# A nanobody against a Nitrospira multidrug transporter

The site on this target, a protein annotated as a multidrug transporter from Nitrospira sp., poses a mixed chemical problem. A hydrophobic strand and a neighbouring helix offer surface to bury, but the strand also has backbone groups that need hydrogen-bond partners, and charged arginines lie close by.

Target sequence, possibly a single domain: MPKNIVVLIREDPQKSHRASEAIRIALGLSTGPNPLKIILIGHAKYLVTEEAYDLPDGEMLEKYLPVIQNLNIPVLLDREFQEKMSYDSEFSLQKLSNVEMAGIVADADRVLVF

Starting nanobody: QVQLQESGGGLVQAGGSLRLSCAVSGSILSIGGVDWYRQAPGKQRELVASLTDDGGTNYADSVKGRFTITRDNAKNTVYLQMNSLKPEDTAVYYCHALISLISSPGIDEYYWGQGTQVTVSS

The two are predicted to dock like this:
């Protein structure tokens, strides 16, 4: 029976390679039988902006982000973080409240946090 | 392997108190955020209390002022103090903890405990 997997990214891709590494790991997981969702918290949301390829790991992200877009992997954003960002509309984006996020996390079979 | 074990449940009269414990064992580096959920018969699992990595707390409206979540990092244990218990608090209570494994630094994962029954009689 397939397992629901959540990859939650809270590291800032401007300051850490872990947020970009989480993307690579999420894509690896997406090739299996299990449904996958990606949650982006705070500054992790830079990964899905129009300027994502200008991030320090932009070269790696150019390989992986288009695949996330083409597979329509759900990308869930926290609504509580105050910021102005130009999101890339090629992603399947959904903004969620803290309560909705808690529900998604509680319903998942695996939750990996970066 | 990581194991979360709840304890402290039982039968209590309305108005009474219980303290639940969630003990984490295994080759762990640290415990991050911890949540308590509950599930009454025929209902979906619902969030009751949250304790974040930085010590922030949140509570469901139905338990605010009556329940308190705390942790003891030296013992790898999280607690839920439940005061002024009501029959509608009857449920299986589960801990849900973010665990950093020694074997997998940099990747944390949430784990569930097995649950402990709380029954509040009128």
């Amino acid at each position: 029976m397939p397992k629901n997997i959540v990859v939650l990214i809270r590291e800032d891709p401007q300051k850490s390679h872990r947020a970009s590494e989480a993307i690579r790991i999420a894509l690896g997981l997406s090739t299996g039988p299990n449904p996958l969702k990606i949650i982006l918290i705070g500054h992790a949301k830079y990964l899905v902006t129009e300027e994502a390829y200008d991030l320090p790991d932009g070269e790696m992200l150019e390989k992986y982000l288009p695949v996330i877009q083409n597979l329509n992997i759900p990308v869930l954003l926290d609504r509580e973080f105050q910021e102005k960002m130009s999101y890339d509309s090629e992603f399947s984006l959904q903004k969620l409240s803290n309560v909705e996020m808690a529900g998604i996390v509680a319903d998942a079979d695996r939750v990996l946090v970066f | 392997q990581v194991q979360l074990q709840e304890s402290g449940g039982g039968l209590v009269q309305a108005g009474g108190s219980l303290r639940l414990s969630c003990a984490v064992s295994g080759s762990i580096l640290s415990i991050g955020g911890v949540d308590w959920y509950r599930q009454a018969p025929g209902k979906q699992r619902e969030l009751v209390a949250s304790l974040t990595d930085d010590g922030g707390t949140n509570y469901a409206d139905s338990v605010k002022g009556r329940f308190t979540i705390t942790r003891d990092n030296a013992k790898n244990t999280v607690y839920l103090q439940m005061n002024s218990l009501k029959p509608e608090d009857t449920a299986v209570y589960y801990c849900h903890a973010l665990i950093s494994l020694i074997s997998s630094p940099g990747i944390d994962e949430y784990y569930w405990g097995q649950g402990t029954q709380v029954t509040v009689s009128s």

All structures and outcomes described here came from computation, and none from experiment. Numbering runs sequentially along each chain and follows no antibody scheme. A script chose the swaps, all in the binder, and each round was compared with the baseline, the best design up to that point.

In the starting model, the binder's CDR3 ran along the target strand from Arg110 to Phe114, with binder Asp108 and Tyr110 making backbone hydrogen bonds to it. Framework residues Tyr37 and Trp112 rested against Ala106 of the target's helix.

## CDR3 along the target strand

Round 1 introduced p.Glu109Tyr in CDR3, and the modelled interface deteriorated sharply. Binder Glu109 had formed a salt bridge with target Arg110 while lying against that residue and Leu112. With tyrosine, the binder could not be placed reliably. An aromatic ring can cover hydrophobic surface but supplies no negative charge, so the lost ion pair was a likely cause.

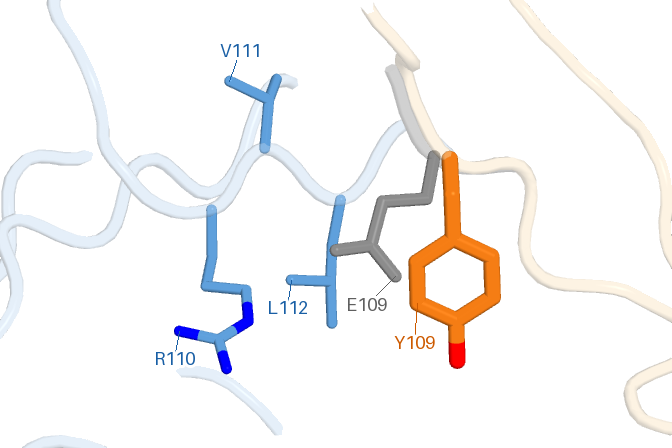
The p.Glu109Tyr swap beside target Arg110, Val111 and Leu112, with the old side chain gray, the new one orange and target residues blue. Only one of the repeated predictions is pictured each time, with dashes for its possible hydrogen bonds; the description keeps to bonds found in a majority of the models.

Round 2 combined p.His96Val + p.Ile107Phe + p.Glu109Tyr, all in CDR3, and was predicted to be strongly deleterious. Binder His96 had only grazed target Val105, whereas Ile107 had nestled against target Leu112 and Phe114. No dependable binding mode emerged. Because the tyrosine had been damaging alone, the other two swaps could not be judged.

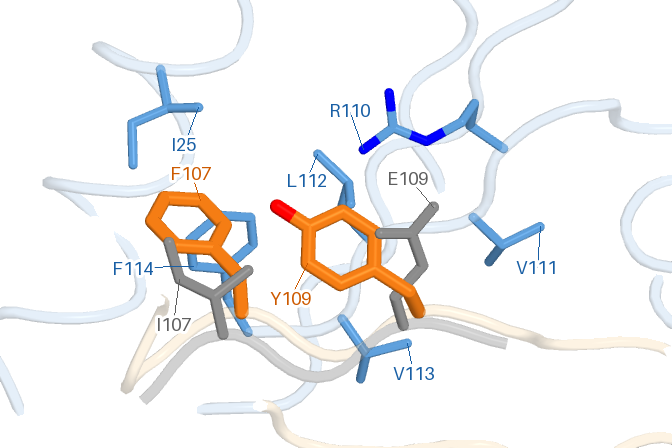
The p.Ile107Phe and p.Glu109Tyr swaps, overlaid on the earlier pose, near target Arg110, Leu112 and Phe114.

With p.Leu98Thr in round 3, the modelled interface deteriorated severely. This CDR3 leucine had leaned on target Val113, and the variant's placement became uncertain. Threonine is shorter and carries a hydroxyl, so it probably made a poor partner for a hydrocarbon side chain.

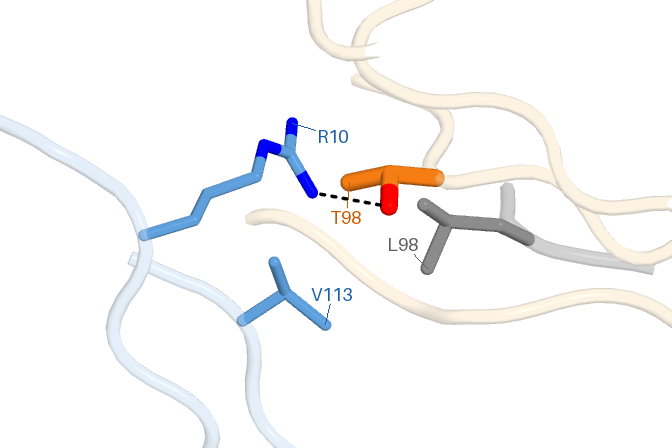
The p.Leu98Thr swap near target Arg10 and Val113.

## Around target Arg10 and Val113

Round 4, p.Thr52Ser + p.Asp53Glu + p.Leu101Ala, was predicted to be beneficial, and all three swaps entered the baseline. In CDR2, binder Asp53 had scarcely reached Arg10 in a target loop, while Glu53, one methylene longer, formed a salt bridge with it. Binder positions 52 (CDR2) and 101 (CDR3) had no stable target contact before or after. Framework Arg45 also gained a hydrogen bond to the backbone of target Ala106. The added reach of glutamate was a plausible explanation, although no swap was tested separately.

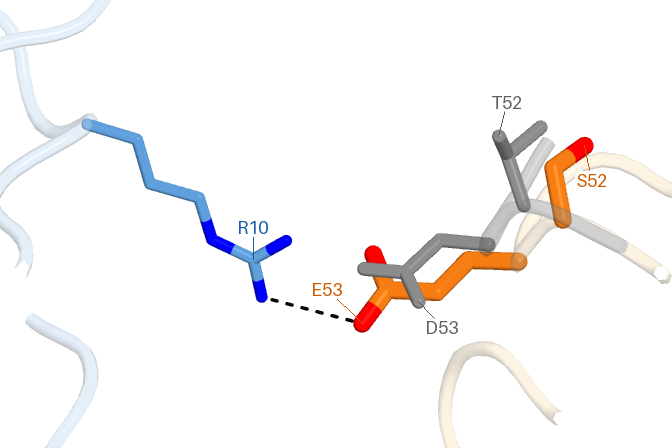
The p.Asp53Glu and p.Thr52Ser swaps with target Arg10.

In round 5, p.Leu98Pro + p.Asp108Glu made the modelled interface deteriorate steeply. Both original CDR3 residues had engaged target Val113, Leu98 by packing and Asp108 through its backbone, and Asp108 had also paired with target Arg10. The variant had no trustworthy pose. Glutamate preserved the charge, but proline removed a backbone NH and may have distorted the loop; either swap could have contributed.

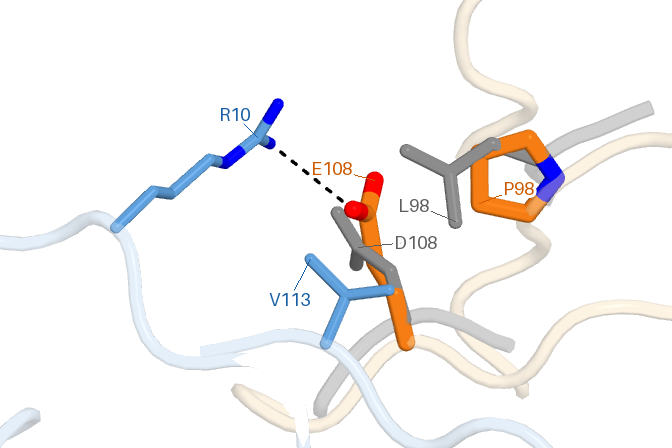
The p.Asp108Glu and p.Leu98Pro swaps near target Arg10 and Val113.

The prediction for round 6, p.Glu53Met + p.Leu98Ser, was heavily deleterious. Methionine removed the CDR2 charge facing target Arg10, and serine put a small polar group where leucine had covered target Val113. The binder's position was left unresolved, with two possible causes.

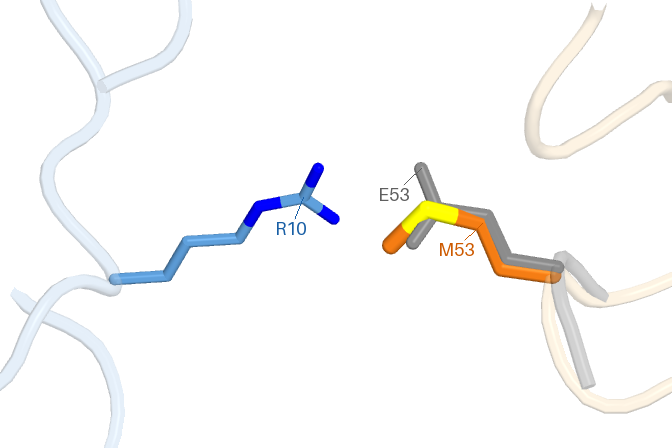
The p.Glu53Met swap, superimposed on the earlier pose, beside target Arg10.

## The CDR3 segment from position 106 to 110

Round 7 brought p.Gly106Asp + p.Asp108Lys + p.Tyr110Phe, and a large deterioration of the modelled interface followed. Binder Gly106 had brushed target Arg18, Val113 and Phe114, while Tyr110 had covered target Val105, Val111 and Val113. No convincing complex remained. Lysine replaced an attraction to target Arg10 with possible repulsion, but the loss of glycine's flexibility or tyrosine's hydroxyl may also have mattered.

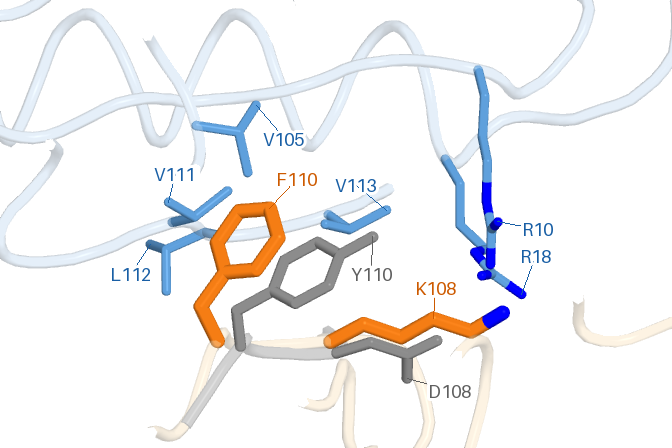
The p.Tyr110Phe and p.Asp108Lys swaps, laid over the earlier pose, near target Arg10, Val105, Val111 and Val113.

Round 8 tested p.Glu53Ala + p.Gly106Val + p.Asp108Asn, which was predicted to be highly deleterious. It neutralised both binder acids that had paired with target Arg10 and put a branched side chain in place of the CDR3 glycine. The model settled on no clear arrangement, perhaps because the arginine lost both partners, the loop stiffened, or both.

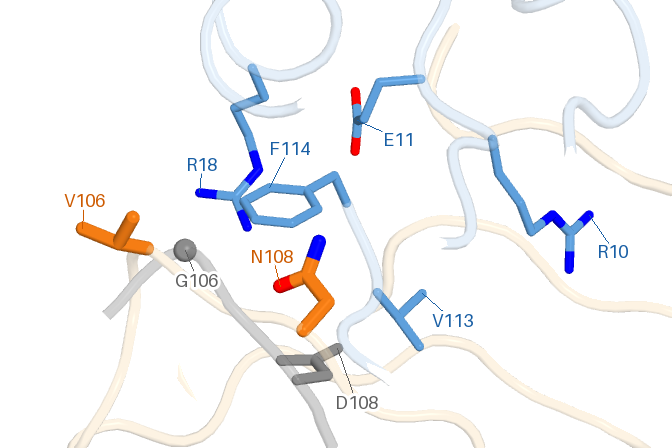
The p.Asp108Asn and p.Gly106Val swaps near target Arg10, Arg18, Val113 and Phe114.

The swaps of round 9 were p.Glu109Leu + p.Tyr110Asn, and the modelled interface deteriorated drastically. Leucine could not replace the salt bridge to target Arg110, and asparagine offered little hydrophobic surface to the three target valines. Docking became unreliable, consistent with a mismatch at either position.

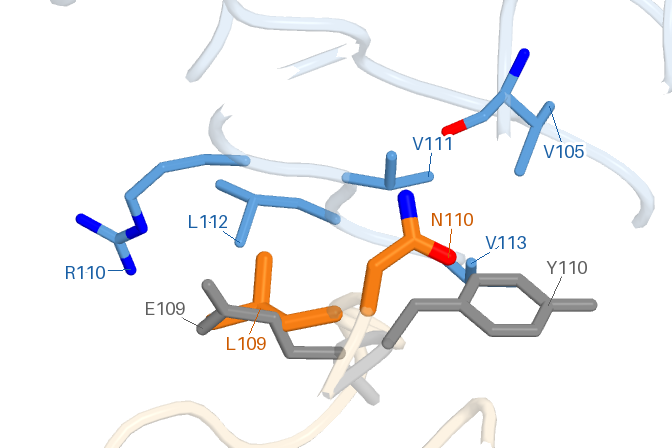
The p.Tyr110Asn and p.Glu109Leu swaps, overlaid on the earlier pose, near target Val105, Arg110, Val111 and Val113.

Round 10 paired p.Leu98Phe + p.Tyr110Leu and was predicted to be very deleterious. Both original binder residues had touched target Val113. The swaps kept that region hydrophobic while moving the aromatic ring to the other position, yet no secure pose resulted. Shape apparently mattered as well as hydrophobicity.

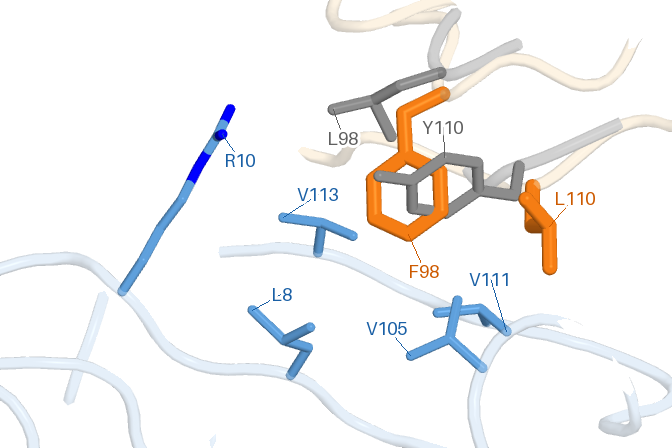
The p.Tyr110Leu and p.Leu98Phe swaps, superimposed on the earlier pose, near target Val105, Val111 and Val113.

Round 11 made p.Ile107Val + p.Asp108Ser; the modelled interface improved, and both swaps were carried forward. Binder Val107 still packed against target Leu112 and Phe114. Ser108 kept the backbone hydrogen bond to target Val113 but gave up the salt bridge to Arg10, and framework Arg45 gained packing against target Ala106. The charge at binder position 108 was therefore dispensable here, possibly because Glu53 already served the arginine. The smaller side chains may have seated the loop better, but neither could be credited alone.

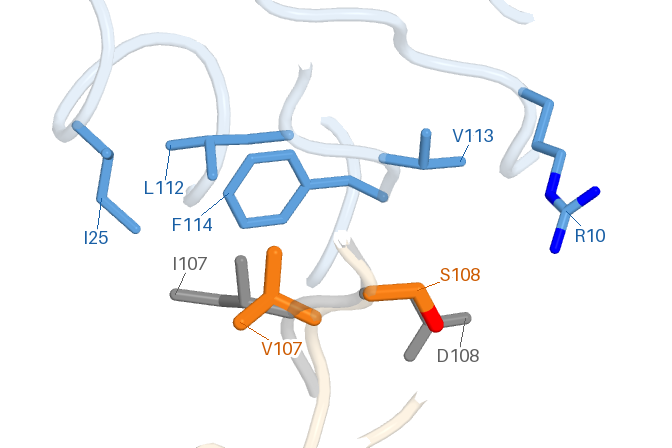
The p.Ile107Val and p.Asp108Ser swaps near target Arg10, Leu112, Val113 and Phe114.

## Across the three CDR loops

In round 12, p.Glu53Gly + p.Leu98Phe was predicted to be severely deleterious. Glycine removed the binder's only remaining salt bridge to target Arg10, while phenylalanine put a larger, rigid group where leucine had met target Val113. The binder could no longer be positioned with confidence, and the two effects could not be separated.

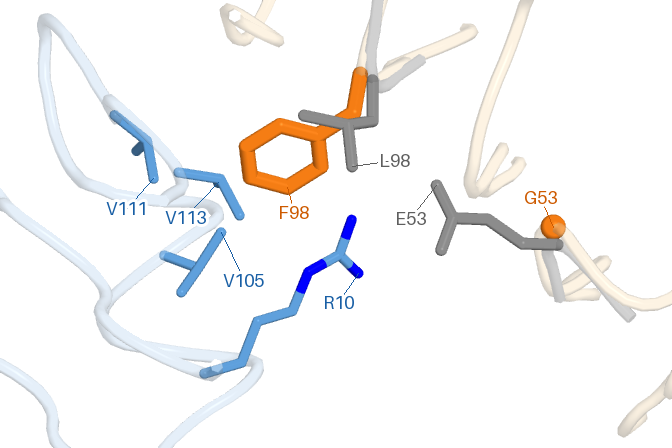
The p.Leu98Phe and p.Glu53Gly swaps, laid over the earlier pose, near target Arg10, Val111 and Val113.

Round 13 changed CDR1 with p.Leu29Arg, which improved the modelled interface and joined the baseline. Neither leucine nor arginine made a lasting contact with the target, so the contacts did not explain the gain.

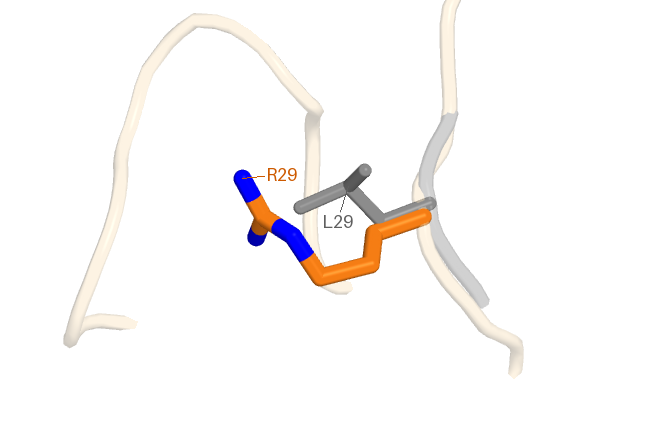
The p.Leu29Arg swap, with no target residue near enough to be drawn.

For p.Gly106Ala in round 14, the prediction was deleterious, though less so than for the earlier losses. The CDR3 glycine had only skimmed target Arg18, Val113 and Phe114, whereas the alanine's backbone formed a hydrogen bond to target Arg18. That new bond brought no net gain. Glycine adopts backbone angles that are costly for other residues, so even a methyl group may have strained the loop.

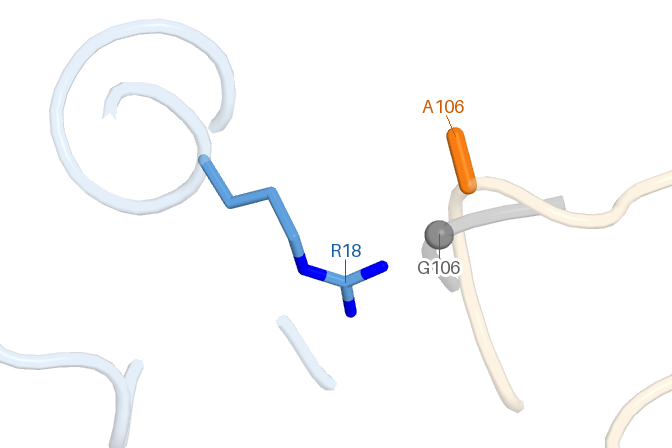
The p.Gly106Ala swap beside target Arg18.

## The binder residues facing target Val113

Round 15 introduced p.Leu98Ile + p.Ser108Lys, and the modelled interface deteriorated greatly. Binder Leu98 had supplied packing to target Val113 and Ser108 a backbone hydrogen bond, but the variant found no reliable pose. Isoleucine branches closer to the backbone than leucine, and lysine brought bulk and positive charge near target Arg10; either may have disturbed the fit.

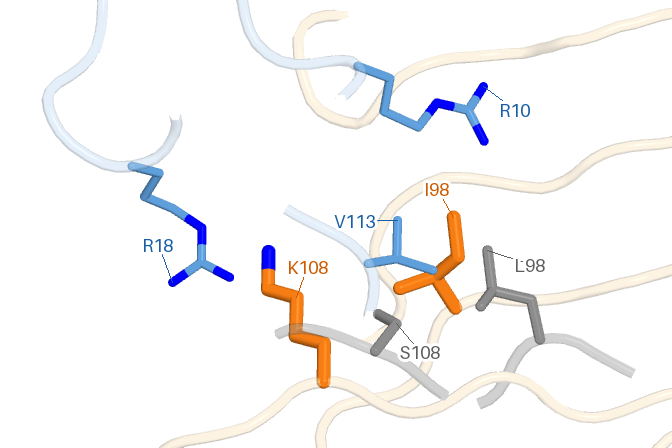
The p.Ser108Lys and p.Leu98Ile swaps near target Arg10, Arg18 and Val113.

Tested alone in round 16, p.Ser108Ile was predicted to be strongly deleterious. The serine had bonded to target Val113 through its backbone, which isoleucine could in principle also do, yet the complex became ill-defined. Since aspartate and serine had both been accommodated, this binder position seemed to prefer a short, polar side chain.

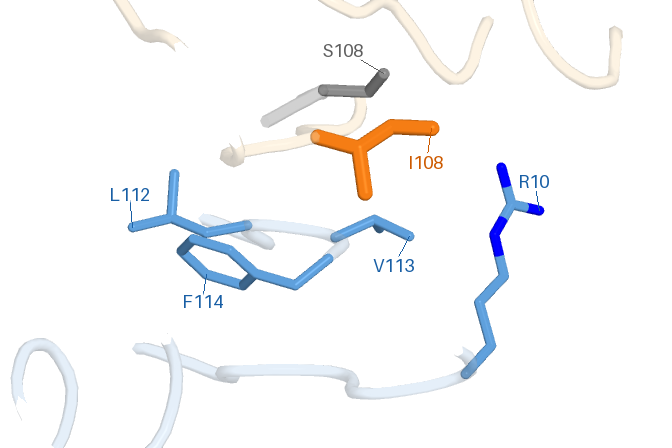
The p.Ser108Ile swap, overlaid on the earlier pose, near target Arg10, Leu112, Val113 and Phe114.

Round 17 applied p.Glu53Asp + p.Tyr110Leu, with a large deterioration of the modelled interface. Binder Asp53 fell back to a marginal contact with target Arg10, losing the salt bridge. Leu110 kept the backbone hydrogen bond and packing with target Val111 but lost Val105 and Val113. Both replacements seemed too short for their partners, though their separate costs remained unknown.

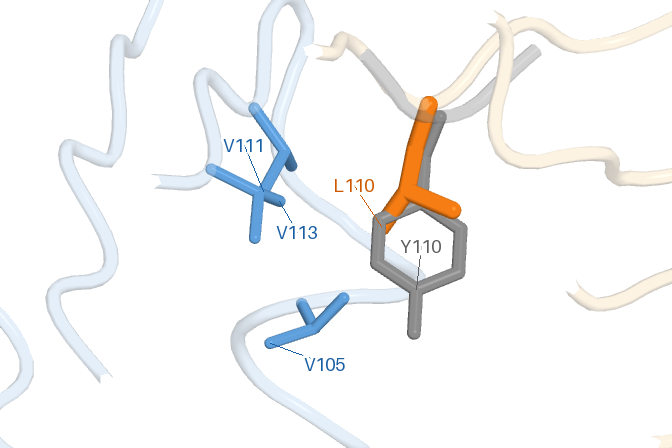
The p.Tyr110Leu swap near target Val105, Val111 and Val113.

## What the target asks of a binder

The best design came from round 13 and carried p.Leu29Arg + p.Thr52Ser + p.Asp53Glu + p.Leu101Ala + p.Ile107Val + p.Asp108Ser. Its interface was confidently modelled and predicted to be far better than the starting one.

Final sequence: QVQLQESGGGLVQAGGSLRLSCAVSGSIRSIGGVDWYRQAPGKQRELVASLSEDGGTNYADSVKGRFTITRDNAKNTVYLQMNSLKPEDTAVYYCHALISAISSPGVSEYYWGQGTQVTVSS

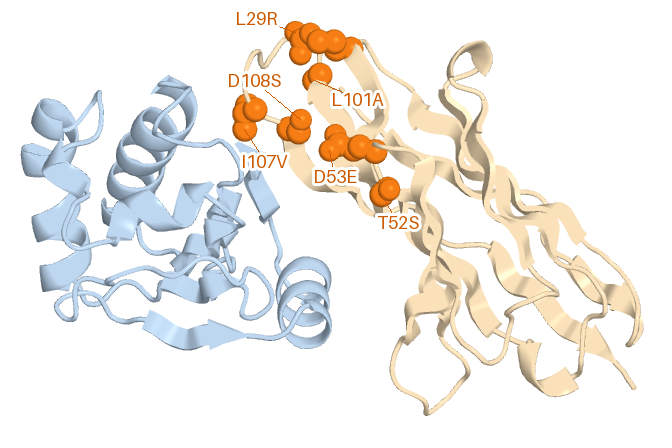
The whole final complex, with the target pale blue, the binder pale orange and side chains that differ from the start shown as orange spheres.

The predictions favored a CDR3 paired with the target strand, through backbone hydrogen bonds from binder positions 108 and 110 to target Val113 and Val111. Around those bonds, they favored leucine at binder position 98 against Val113, a broad tyrosine ring at 110 across the three target valines, and a compact aliphatic residue at 107 against target Leu112 and Phe114. Binder position 108 did best with a short, polar side chain, and 106 with glycine.

At the edges, the preferred designs offered glutamates to two target arginines: binder Glu53 to Arg10 and Glu109 to Arg110. The evidence for Glu53 came only from combined swaps. Binder Tyr37, Arg45 and Trp112 gathered around target Ala106, with Arg45 also forming a salt bridge to target Asp107 and binder His96 packing on target Val105. The three framework residues were never varied.

The predictions argued against removing either glutamate, reshaping Leu98 or Tyr110, adding bulk at binder position 108, or giving position 106 a side chain. Single swaps supported these cautions at binder positions 98, 106, 108 and 109, while the rest were inferred from combinations.